An arginine stands out on the helical face of this target, a phage related protein, where acidic and nonpolar side chains lie together. Three residues of the starting design, a minibinder of 93 residues, converge on it. All structures described here are models, and the effects on binding are estimates that no experiment has tested.

Target sequence: MAQKHISIKLWFEEEGKYKTFIAPRTNTKTLFEALKLDETASKAKNLKEVLKSLEDRMKFIVRVFHNQFTLEDFQEGLQSFEVSDEVRRIMGEIMGYEEPDEEEDFLPAAETEDLQLKTE

Starting binder sequence: KRRRRRRRESRRYLRKLRRLQSKIGKLIAEFLEAKSKGEDYEDIKKELRKNAKKLNKTFDKYKEYAEKNGIAISASDTSWFNMYRILAEEILQ

Predicted starting complex, target first:
């Protein structure tokens, strides 16, 4: 059972604590949308385009989580240097099975014993 | 199996790139904070310049490796490289 749900942990200032959200199941339409967003982002050539592509991917992720949190919650719940890392992680998880280079993603697990990766 | 080895080597490049990108992101945040407080940021810019050069060099080596081995660089990896490069360039102007 290697099925992991996509999750995100956000800080909520008003409550002074973290909340964890779980994305519902994703489908092929979601995968295609993620791929299109990455393609557009790969063509960004200046600061304005870079920032827009990041915001667009954040908006997409809010939709993937079915609006359990808002874009503002997403932007405020992570430190500025965490935002891009989290967007990158989640986009990669959405594209996981269809990721071009992921099928051979056992390398860090050179110490990984054949069957399962230990994430904790 | 040569394909597994080539993919392992590709993953090593990508892992190094990711570490550099994370460090650049943190340096940018530190720069912006120091600048907003009116504090000296020249050491931060120096570190940012060093890591941006390493990022560019590492990505060039990755492109070389990918070309030699028939590996297509993904749009995802390209987008993140471009983002951190552009952000660093904006500050280092």
């Amino acid at each position: 059972m290697a099925q992991k749900h996509i999750s995100i942990k956000l800080w909520f200032e008003e409550e002074g604590k973290y909340k964890t959200f779980i994305a519902p199941r994703t489908n092929t339409k979601t995968l295609f949308e993620a791929l299109k967003l990455d393609e557009t982002a790969s063509k960004a050539k200046n600061l304005k385009e870079v920032l827009k592509s990041l915001e667009d991917r954040m908006k997409f992720i809010v939709r993937v989580f079915h609006n359990q949190f808002t874009l503002e919650d997403f932007q405020e719940g992570l430190q500025s240097f965490e935002v891009s890392d989290e967007v990158r992680r989640i986009m990669g998880e959405i594209m996981g099975y269809e990721e071009p280079d992921e099928e051979e993603d056992f390398l860090p697990a050179a110490e990984t014993e054949d069957l399962q990766l230990k994430t904790e | 199996k040569r394909r597994r080895r080539r993919r392992r080597e590709s993953r090593r490049y990508l892992r190094k790139l990711r570490r550099l990108q994370s460090k650049i992101g943190k340096l940018i945040a530190e720069f912006l904070e120091a600048k907003s407080k009116g504090e000296d940021y020249e050491d931060i810019k120096k570190e940012l310049r060093k890591n941006a050069k390493k990022l560019n060099k590492t990505f060039d080596k990755y492109k070389e490796y990918a070309e030699k081995n028939g590996i297509a660089i993904s749009a995802s990896d390209t987008s993140w490289f471009n983002m951190y490069r552009i952000l660093a360039e904006e500050i280092l102007q």

From the binder's first helix, Arg18 and Gln21 meet that arginine, target Arg88, while Ser22 hydrogen-bonds to target Asp85. From its third helix, Trp80 lies against target Leu54, Arg57, Ser84, Val87 and Arg88. Every substitution is in the binder, and each mutant is compared with the template, the best design so far.

The first mutant changes Arg7 to Lys and Arg15 to Leu, where neither arginine has a lasting target contact. The predicted effect is neutral, and the template stays. Although the binder shifts, the new side chains also find no steady partner, which probably explains the indifference.

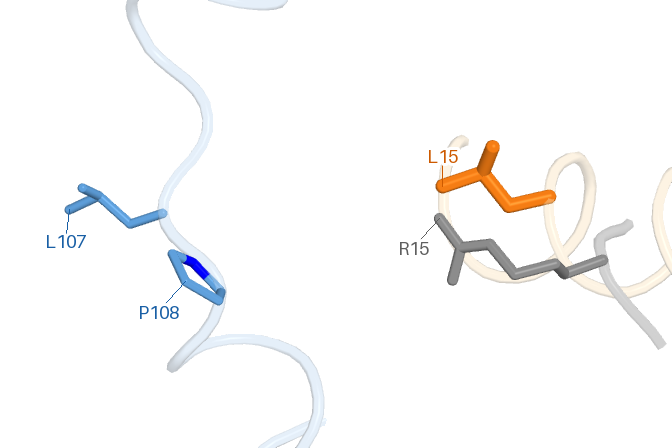
Arg15 to Leu near target Leu107 and Pro108, with the old side chain gray, the new one orange and target residues blue. Each close-up shows one of several predicted models, with close polar atoms joined by dashes; a bond that most other predictions lack is treated as absent in the text.

Next come Arg3 to Phe, at a position free of the target, and Ala29 to Arg, where alanine grazes target Ser80 and Phe81. Predicted binding hardly changes. The binder moves, but Phe3 remains free and Arg29 only brushes target Gln79 and Ser80.

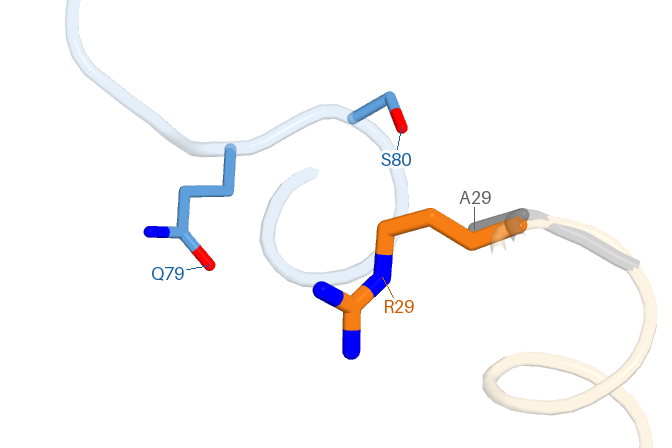
Ala29 to Arg beside target Gln79 and Ser80.

Leu87 to Val and Glu90 to Gln alter two neighbors of target Leu47, which the leucine skims and the glutamate rests against. Their predicted effect is negligible. Val87 lightly meets target Leu47 and Val50, and Gln90 preserves the packing, suggesting that this contact needs no charge.

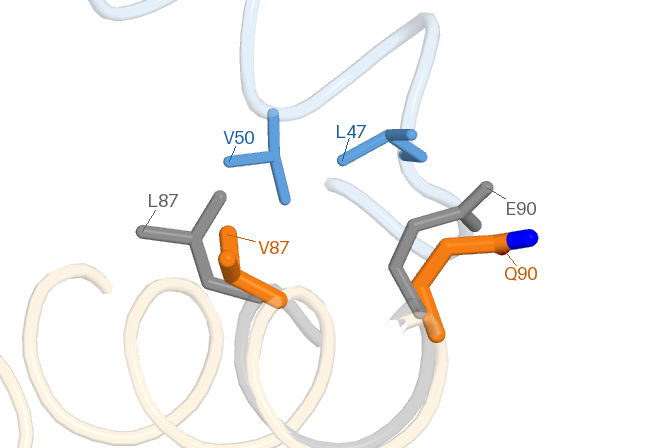
Leu87 to Val and Glu90 to Gln with target Leu47 and Val50.

Ser22 to Gly is paired with Ser79 to Thr. The first serine bonds to target Asp85, and the second sits against target Ala41 and Ser42. The predicted effect is strongly negative, and the binder cannot be placed reliably. Glycine removes a hydroxyl and destabilizes helices, while threonine's extra methyl may crowd a close contact; either could be responsible.

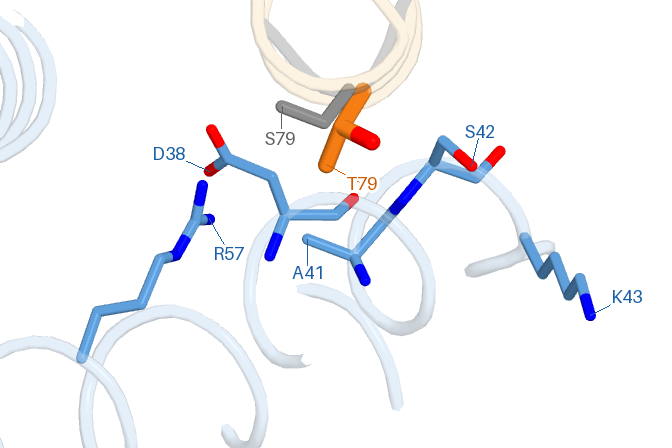
Ser79 to Thr among target Asp38, Ala41, Ser42 and Arg57.

Another mutant takes Ala75 to Val and Ile86 to Val. The alanine skirts target Asp38, Glu39 and Ser42, and the isoleucine covers target Lys45, Asn46, Leu47 and Val50. Here the predicted effect is negative. Val75 presses on the two acids, but the binder shifts, Val86 misses target Lys45, and binder Trp80 leaves target Leu54. Those losses may outweigh the gains.

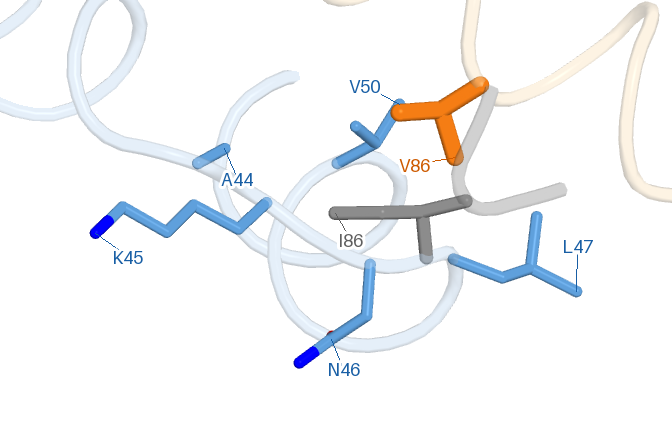
Ile86 to Val against target Lys45, Asn46, Leu47 and Val50.

Arg15 to Lys, Arg18 to Leu and Ala75 to Ser arrive together. Of the old residues only Arg18 is firmly engaged, lying against target Arg88 despite their like charges. The combination has a negative predicted effect. In the shifted complex, Lys15 and Ser75 make faint contacts and Leu18 scarcely reaches target Arg88 and Glu99. Leucine may be a poor match for these charged surroundings.

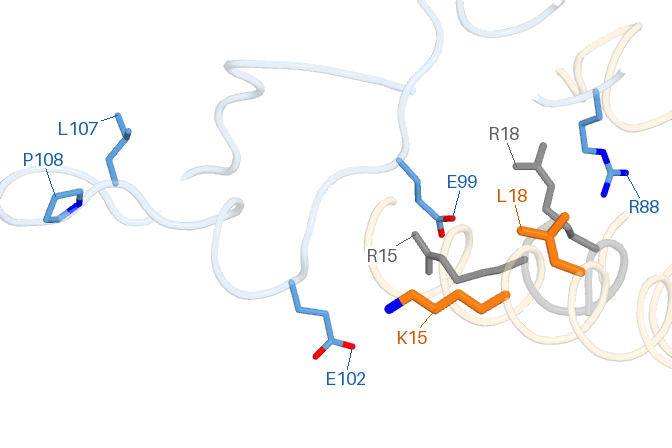
Arg15 to Lys and Arg18 to Leu near target Arg88, Glu99 and Glu102.

Gln21 to Arg, Met83 to Thr and Glu90 to Ala replace the partners of target Arg88, Val50 and Leu47, respectively. A large negative effect is predicted, with no dependable arrangement of the complex. Repulsion from target Arg88 and reduced cover for the nonpolar residues are both plausible causes.

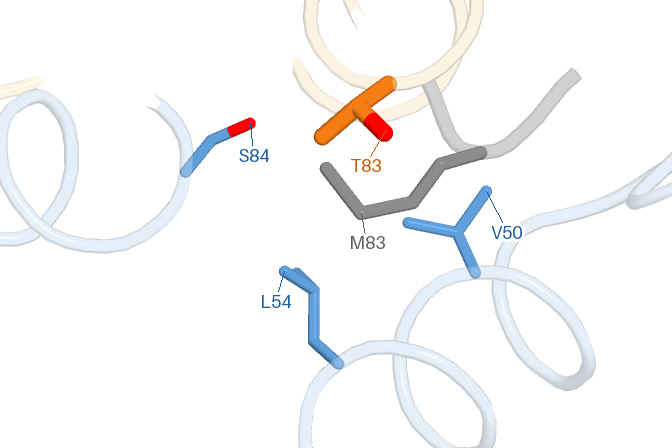
Met83 to Thr facing target Val50, Leu54 and Ser84.

With Arg7 to His and Glu90 to Pro, the old residues are a free arginine and the glutamate on target Leu47. The predicted effect is negative. Neither replacement holds a target contact. Since glutamine was tolerated at position 90, proline's lost packing and tendency to disrupt helices offer the likelier explanation.

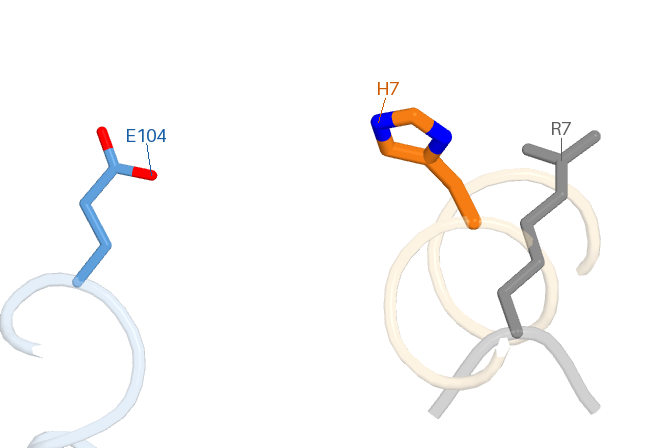
Arg7 to His with target Glu104.

Arg4 to Tyr changes a glancing partner of target Glu104, while Ile86 to Met changes the residue spanning target Lys45, Asn46, Leu47 and Val50. Modeling gives a negative effect. Tyr4 has no steady partner, and Met86 retains all four neighbors as the binder shifts. The contacts do not clearly explain the decline.

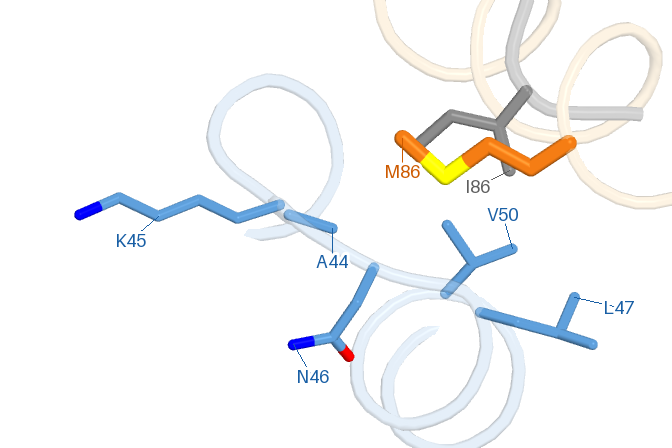
Ile86 to Met against target Lys45, Asn46, Leu47 and Val50.

The next mutant combines Ser76 to His, Thr78 to Ile and Leu87 to Val. Beforehand, the serine hydrogen-bonds to target Asp38, the threonine rests on target Ser42, and the leucine skims target Leu47. The predicted effect is positive, and all three substitutions enter the template. His76 keeps the hydrogen bond while fitting against target Asp38, Arg88, Met91, Met95 and Tyr97; the other two positions change their contacts little. Binder Arg11 and Arg15 now engage the target loop from Glu98 to Asp101, although binder Gln21 loses its bond to target Arg88. A ring that supplies both polarity and packing is the likeliest contributor, though histidine is not tested alone.

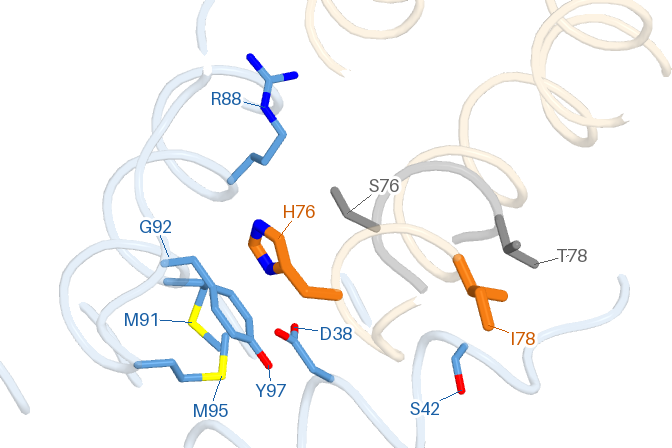
Ser76 to His and Thr78 to Ile with target Asp38, Ser42, Arg88, Met91, Met95 and Tyr97.

On this template, Arg18 to Gln accompanies Tyr84 to His. The arginine lies against target Arg88 and Pro100 and forms a salt bridge with target Glu99; the tyrosine hydrogen-bonds to target Ser84 and Asp85. The pair has a positive predicted effect and is carried forward. Gln18 still leans on target Arg88, His84 only grazes target Ser84, and several contacts elsewhere disappear. Relief of charge repulsion by a residue that remains polar, unlike the earlier leucine, may outweigh these losses.

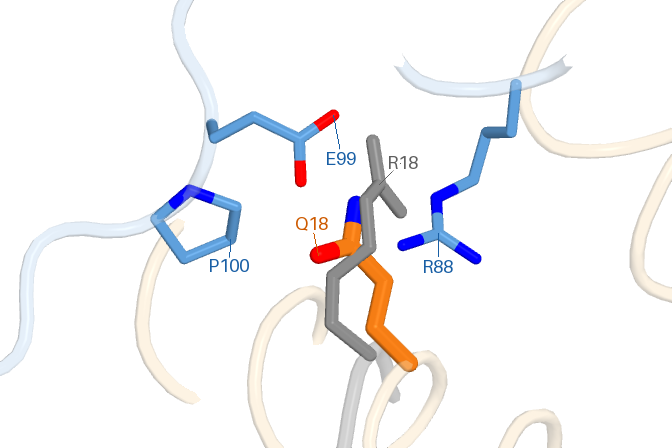
Arg18 to Gln beside target Arg88, Glu99 and Pro100.

Arg11 to Tyr and Ala75 to Val act on a salt bridge to target Glu104 and a close contact with target Asp38 and Glu39, respectively. The predicted effect is sharply negative. Tyr11 settles against target Pro100 and Phe106, and Val75 adds target Ser42 to its neighbors. The extra packing apparently cannot offset the lost charge pair, the poor helix-forming character of valine, or both.

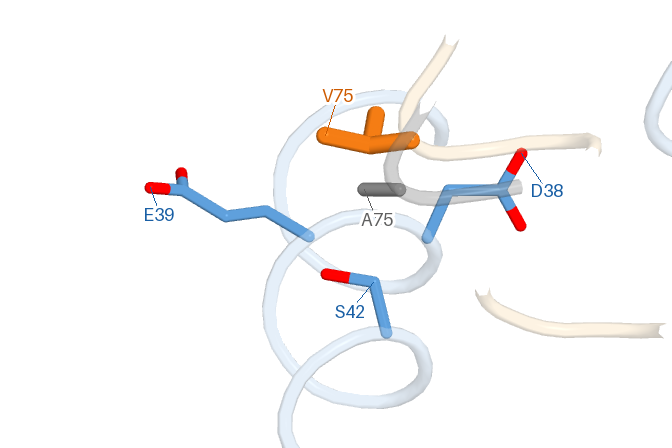
Ala75 to Val near target Asp38, Glu39 and Ser42.

Ala75 to Val, beside the same two acids, is then joined by Ile86 to Lys, where isoleucine touches target Lys45, Asn46 and Val50. This mutant has a strongly negative predicted effect and no convincing docked position. Lysine would bring positive charge near target Lys45 and the nonpolar Val50, though the binder's new valine may share the blame.

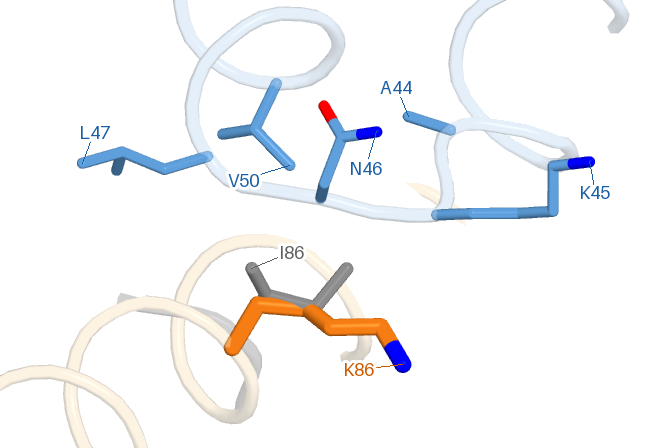
Ile86 to Lys with target Lys45, Asn46, Leu47 and Val50.

Gln18 to Glu, Ser22 to Thr and Ile86 to Ala alter the contacts with target Arg88, Asp85 and the patch around Val50. The computed effect is large and negative. Glu18 forms a salt bridge with target Arg88 but also approaches the like charge of target Glu99. Thr22 lacks the serine's hydrogen bond, and Ala86 hardly reaches target Leu47 and Val50. One new charge pair seems insufficient to cover these costs.

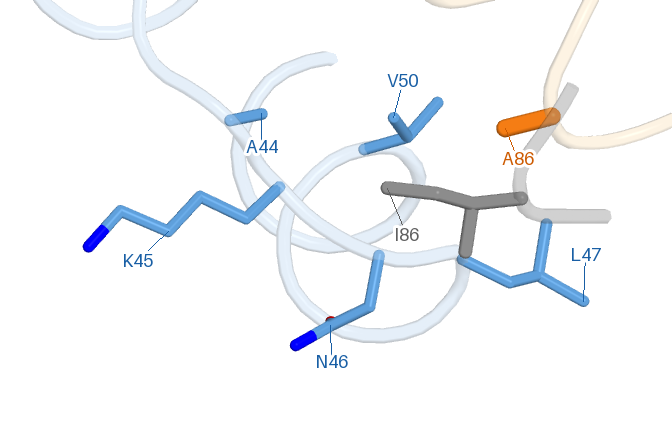
Ile86 to Ala opposite target Lys45, Asn46, Leu47 and Val50.

Arg5 to Phe falls outside the interface, whereas Lys26 to Glu replaces a side chain lying on target Phe81. Together they leave predicted binding about the same, and neither is kept. Phe5 stays free and Glu26 meets the same ring, so the carbon portion of the side chain probably matters more than its charge.

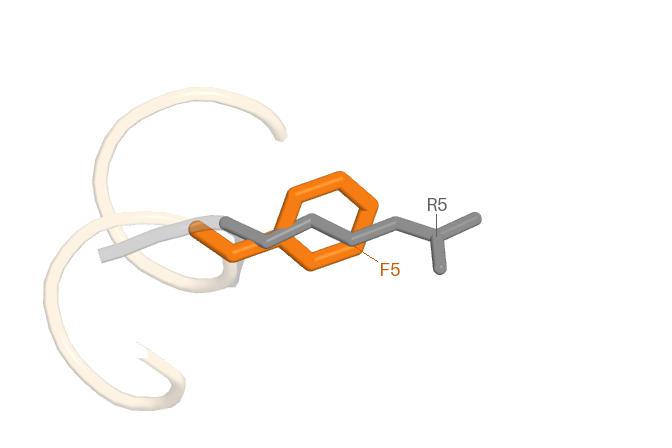
Arg5 to Phe, with no target residue close enough to draw.

In the mutant with Leu14 to Val, Arg15 to Glu and Lys26 to Arg, the old leucine has no steady partner, the arginine touches target Pro100, and the lysine touches target Phe81. The predicted effect is neutral, leaving the template unchanged. The binder shifts, Val14 and Glu15 are unengaged, and Arg26 stays on the ring. The contact from position 15 therefore appears dispensable.

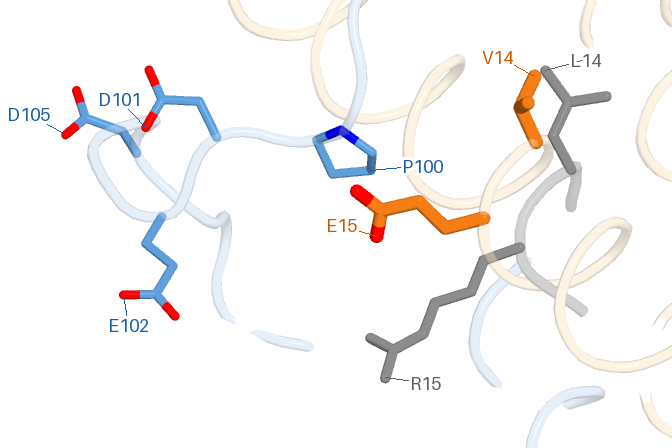
Arg15 to Glu and Leu14 to Val near target Pro100, Asp101, Glu102 and Asp105.

Lys16 to Pro, Ser79 to Ala and Glu90 to Ile follow. The lysine is free, the serine nestles against target Ala41 and Ser42 while hydrogen-bonding to target Arg57, and the glutamate rests on target Leu47. Their predicted effect is severely negative. Ala79 and Ile90 keep their packing, but the bond to target Arg57 goes, and binder Ser22, Lys26 and Trp80 each lose a contact. Pro16, though clear of the target, may distort the first helix and compound the loss of the hydroxyl.

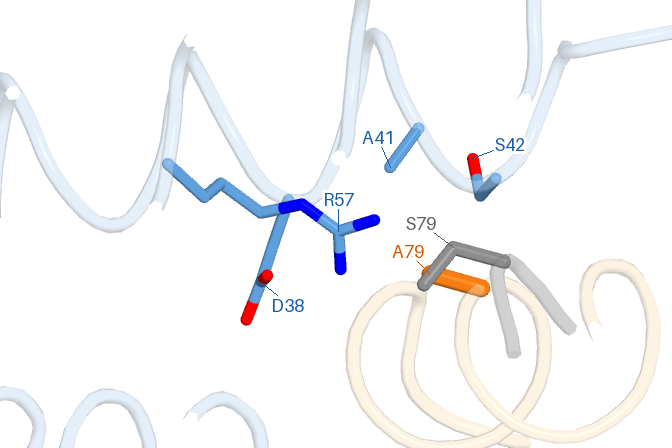
Ser79 to Ala among target Asp38, Ala41, Ser42 and Arg57.

Gly25 to Ala and Met83 to Phe replace a glycine just within reach of target Phe81 and a methionine on target Val50. A positive effect is predicted, and this mutant becomes the template. Ala25 now sits against target Phe81, Phe83 spans target Val50, Leu54 and Ser84, and binder His84 gains a hydrogen bond to target Ser84. Both substitutions plausibly improve the nonpolar fit, and alanine may also steady the helix, but their shares cannot be separated.

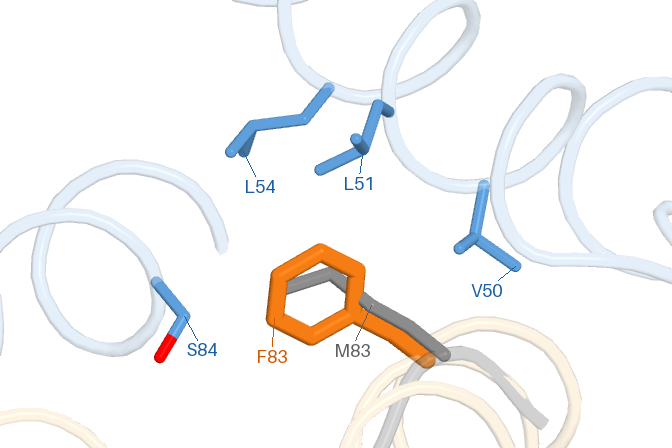
Met83 to Phe facing target Val50, Leu51, Leu54 and Ser84.

Arg5 to Glu, at an unengaged position, is combined with Ser79 to Arg, where serine contacts target Ala41, Ser42 and Arg57. The predicted effect is strongly negative, and no trustworthy complex emerges. Arginine is probably too large for this space and would bring a like charge toward target Arg57.

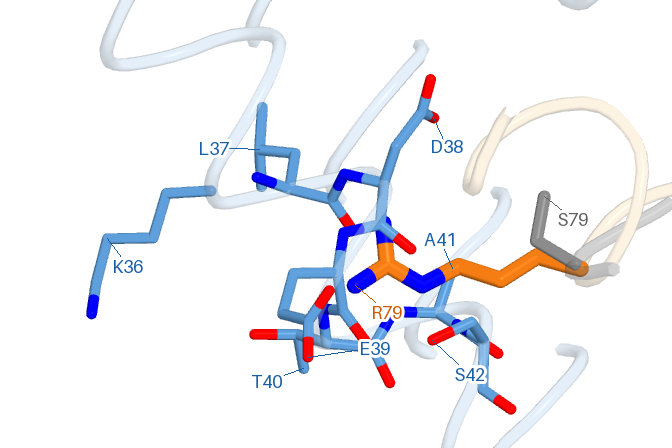
Ser79 to Arg beside target Asp38, Ala41 and Ser42.

The best design overall is the template completed by Gly25 to Ala and Met83 to Phe, which also carries Gln18, His76, Ile78, His84 and Val87. Its complex is modeled with confidence, and its predicted binding is far better than that of the starting design.

Final binder sequence: KRRRRRRRESRRYLRKLQRLQSKIAKLIAEFLEAKSKGEDYEDIKKELRKNAKKLNKTFDKYKEYAEKNGIAISAHDISWFNFHRIVAEEILQ

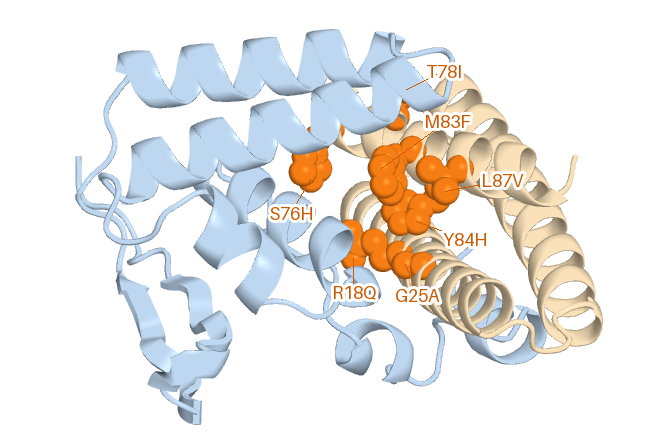
The final complex, with the target pale blue, the binder pale orange and side chains that differ from the start as orange spheres.

For this target, the predictions favor a binder whose third helix supplies most of the packing: Trp80 against target Leu54 and Val87, an aromatic residue at 83 over target Val50 and Leu54, and isoleucine at 86 beside target Lys45, Asn46 and Val50. They also favor histidine at 76, which bonds to target Asp38 while reaching target Met91, Met95 and Tyr97, and a small hydroxyl-bearing serine at 79 for target Arg57. On the binder's first helix, the preferred pattern is a neutral polar residue at 18 beside target Arg88, serine at 22 for target Asp85, alanine at 25 against target Phe81, and arginine at 11 for target Glu104. Binder positions 5, 15 and 26 appear permissive. Because the substitutions come in groups, each individual preference is an inference. With that reservation, the predictions argue against proline within the binder's helices, valine at 75, and replacing its Ser22, Ser79 or Ile86.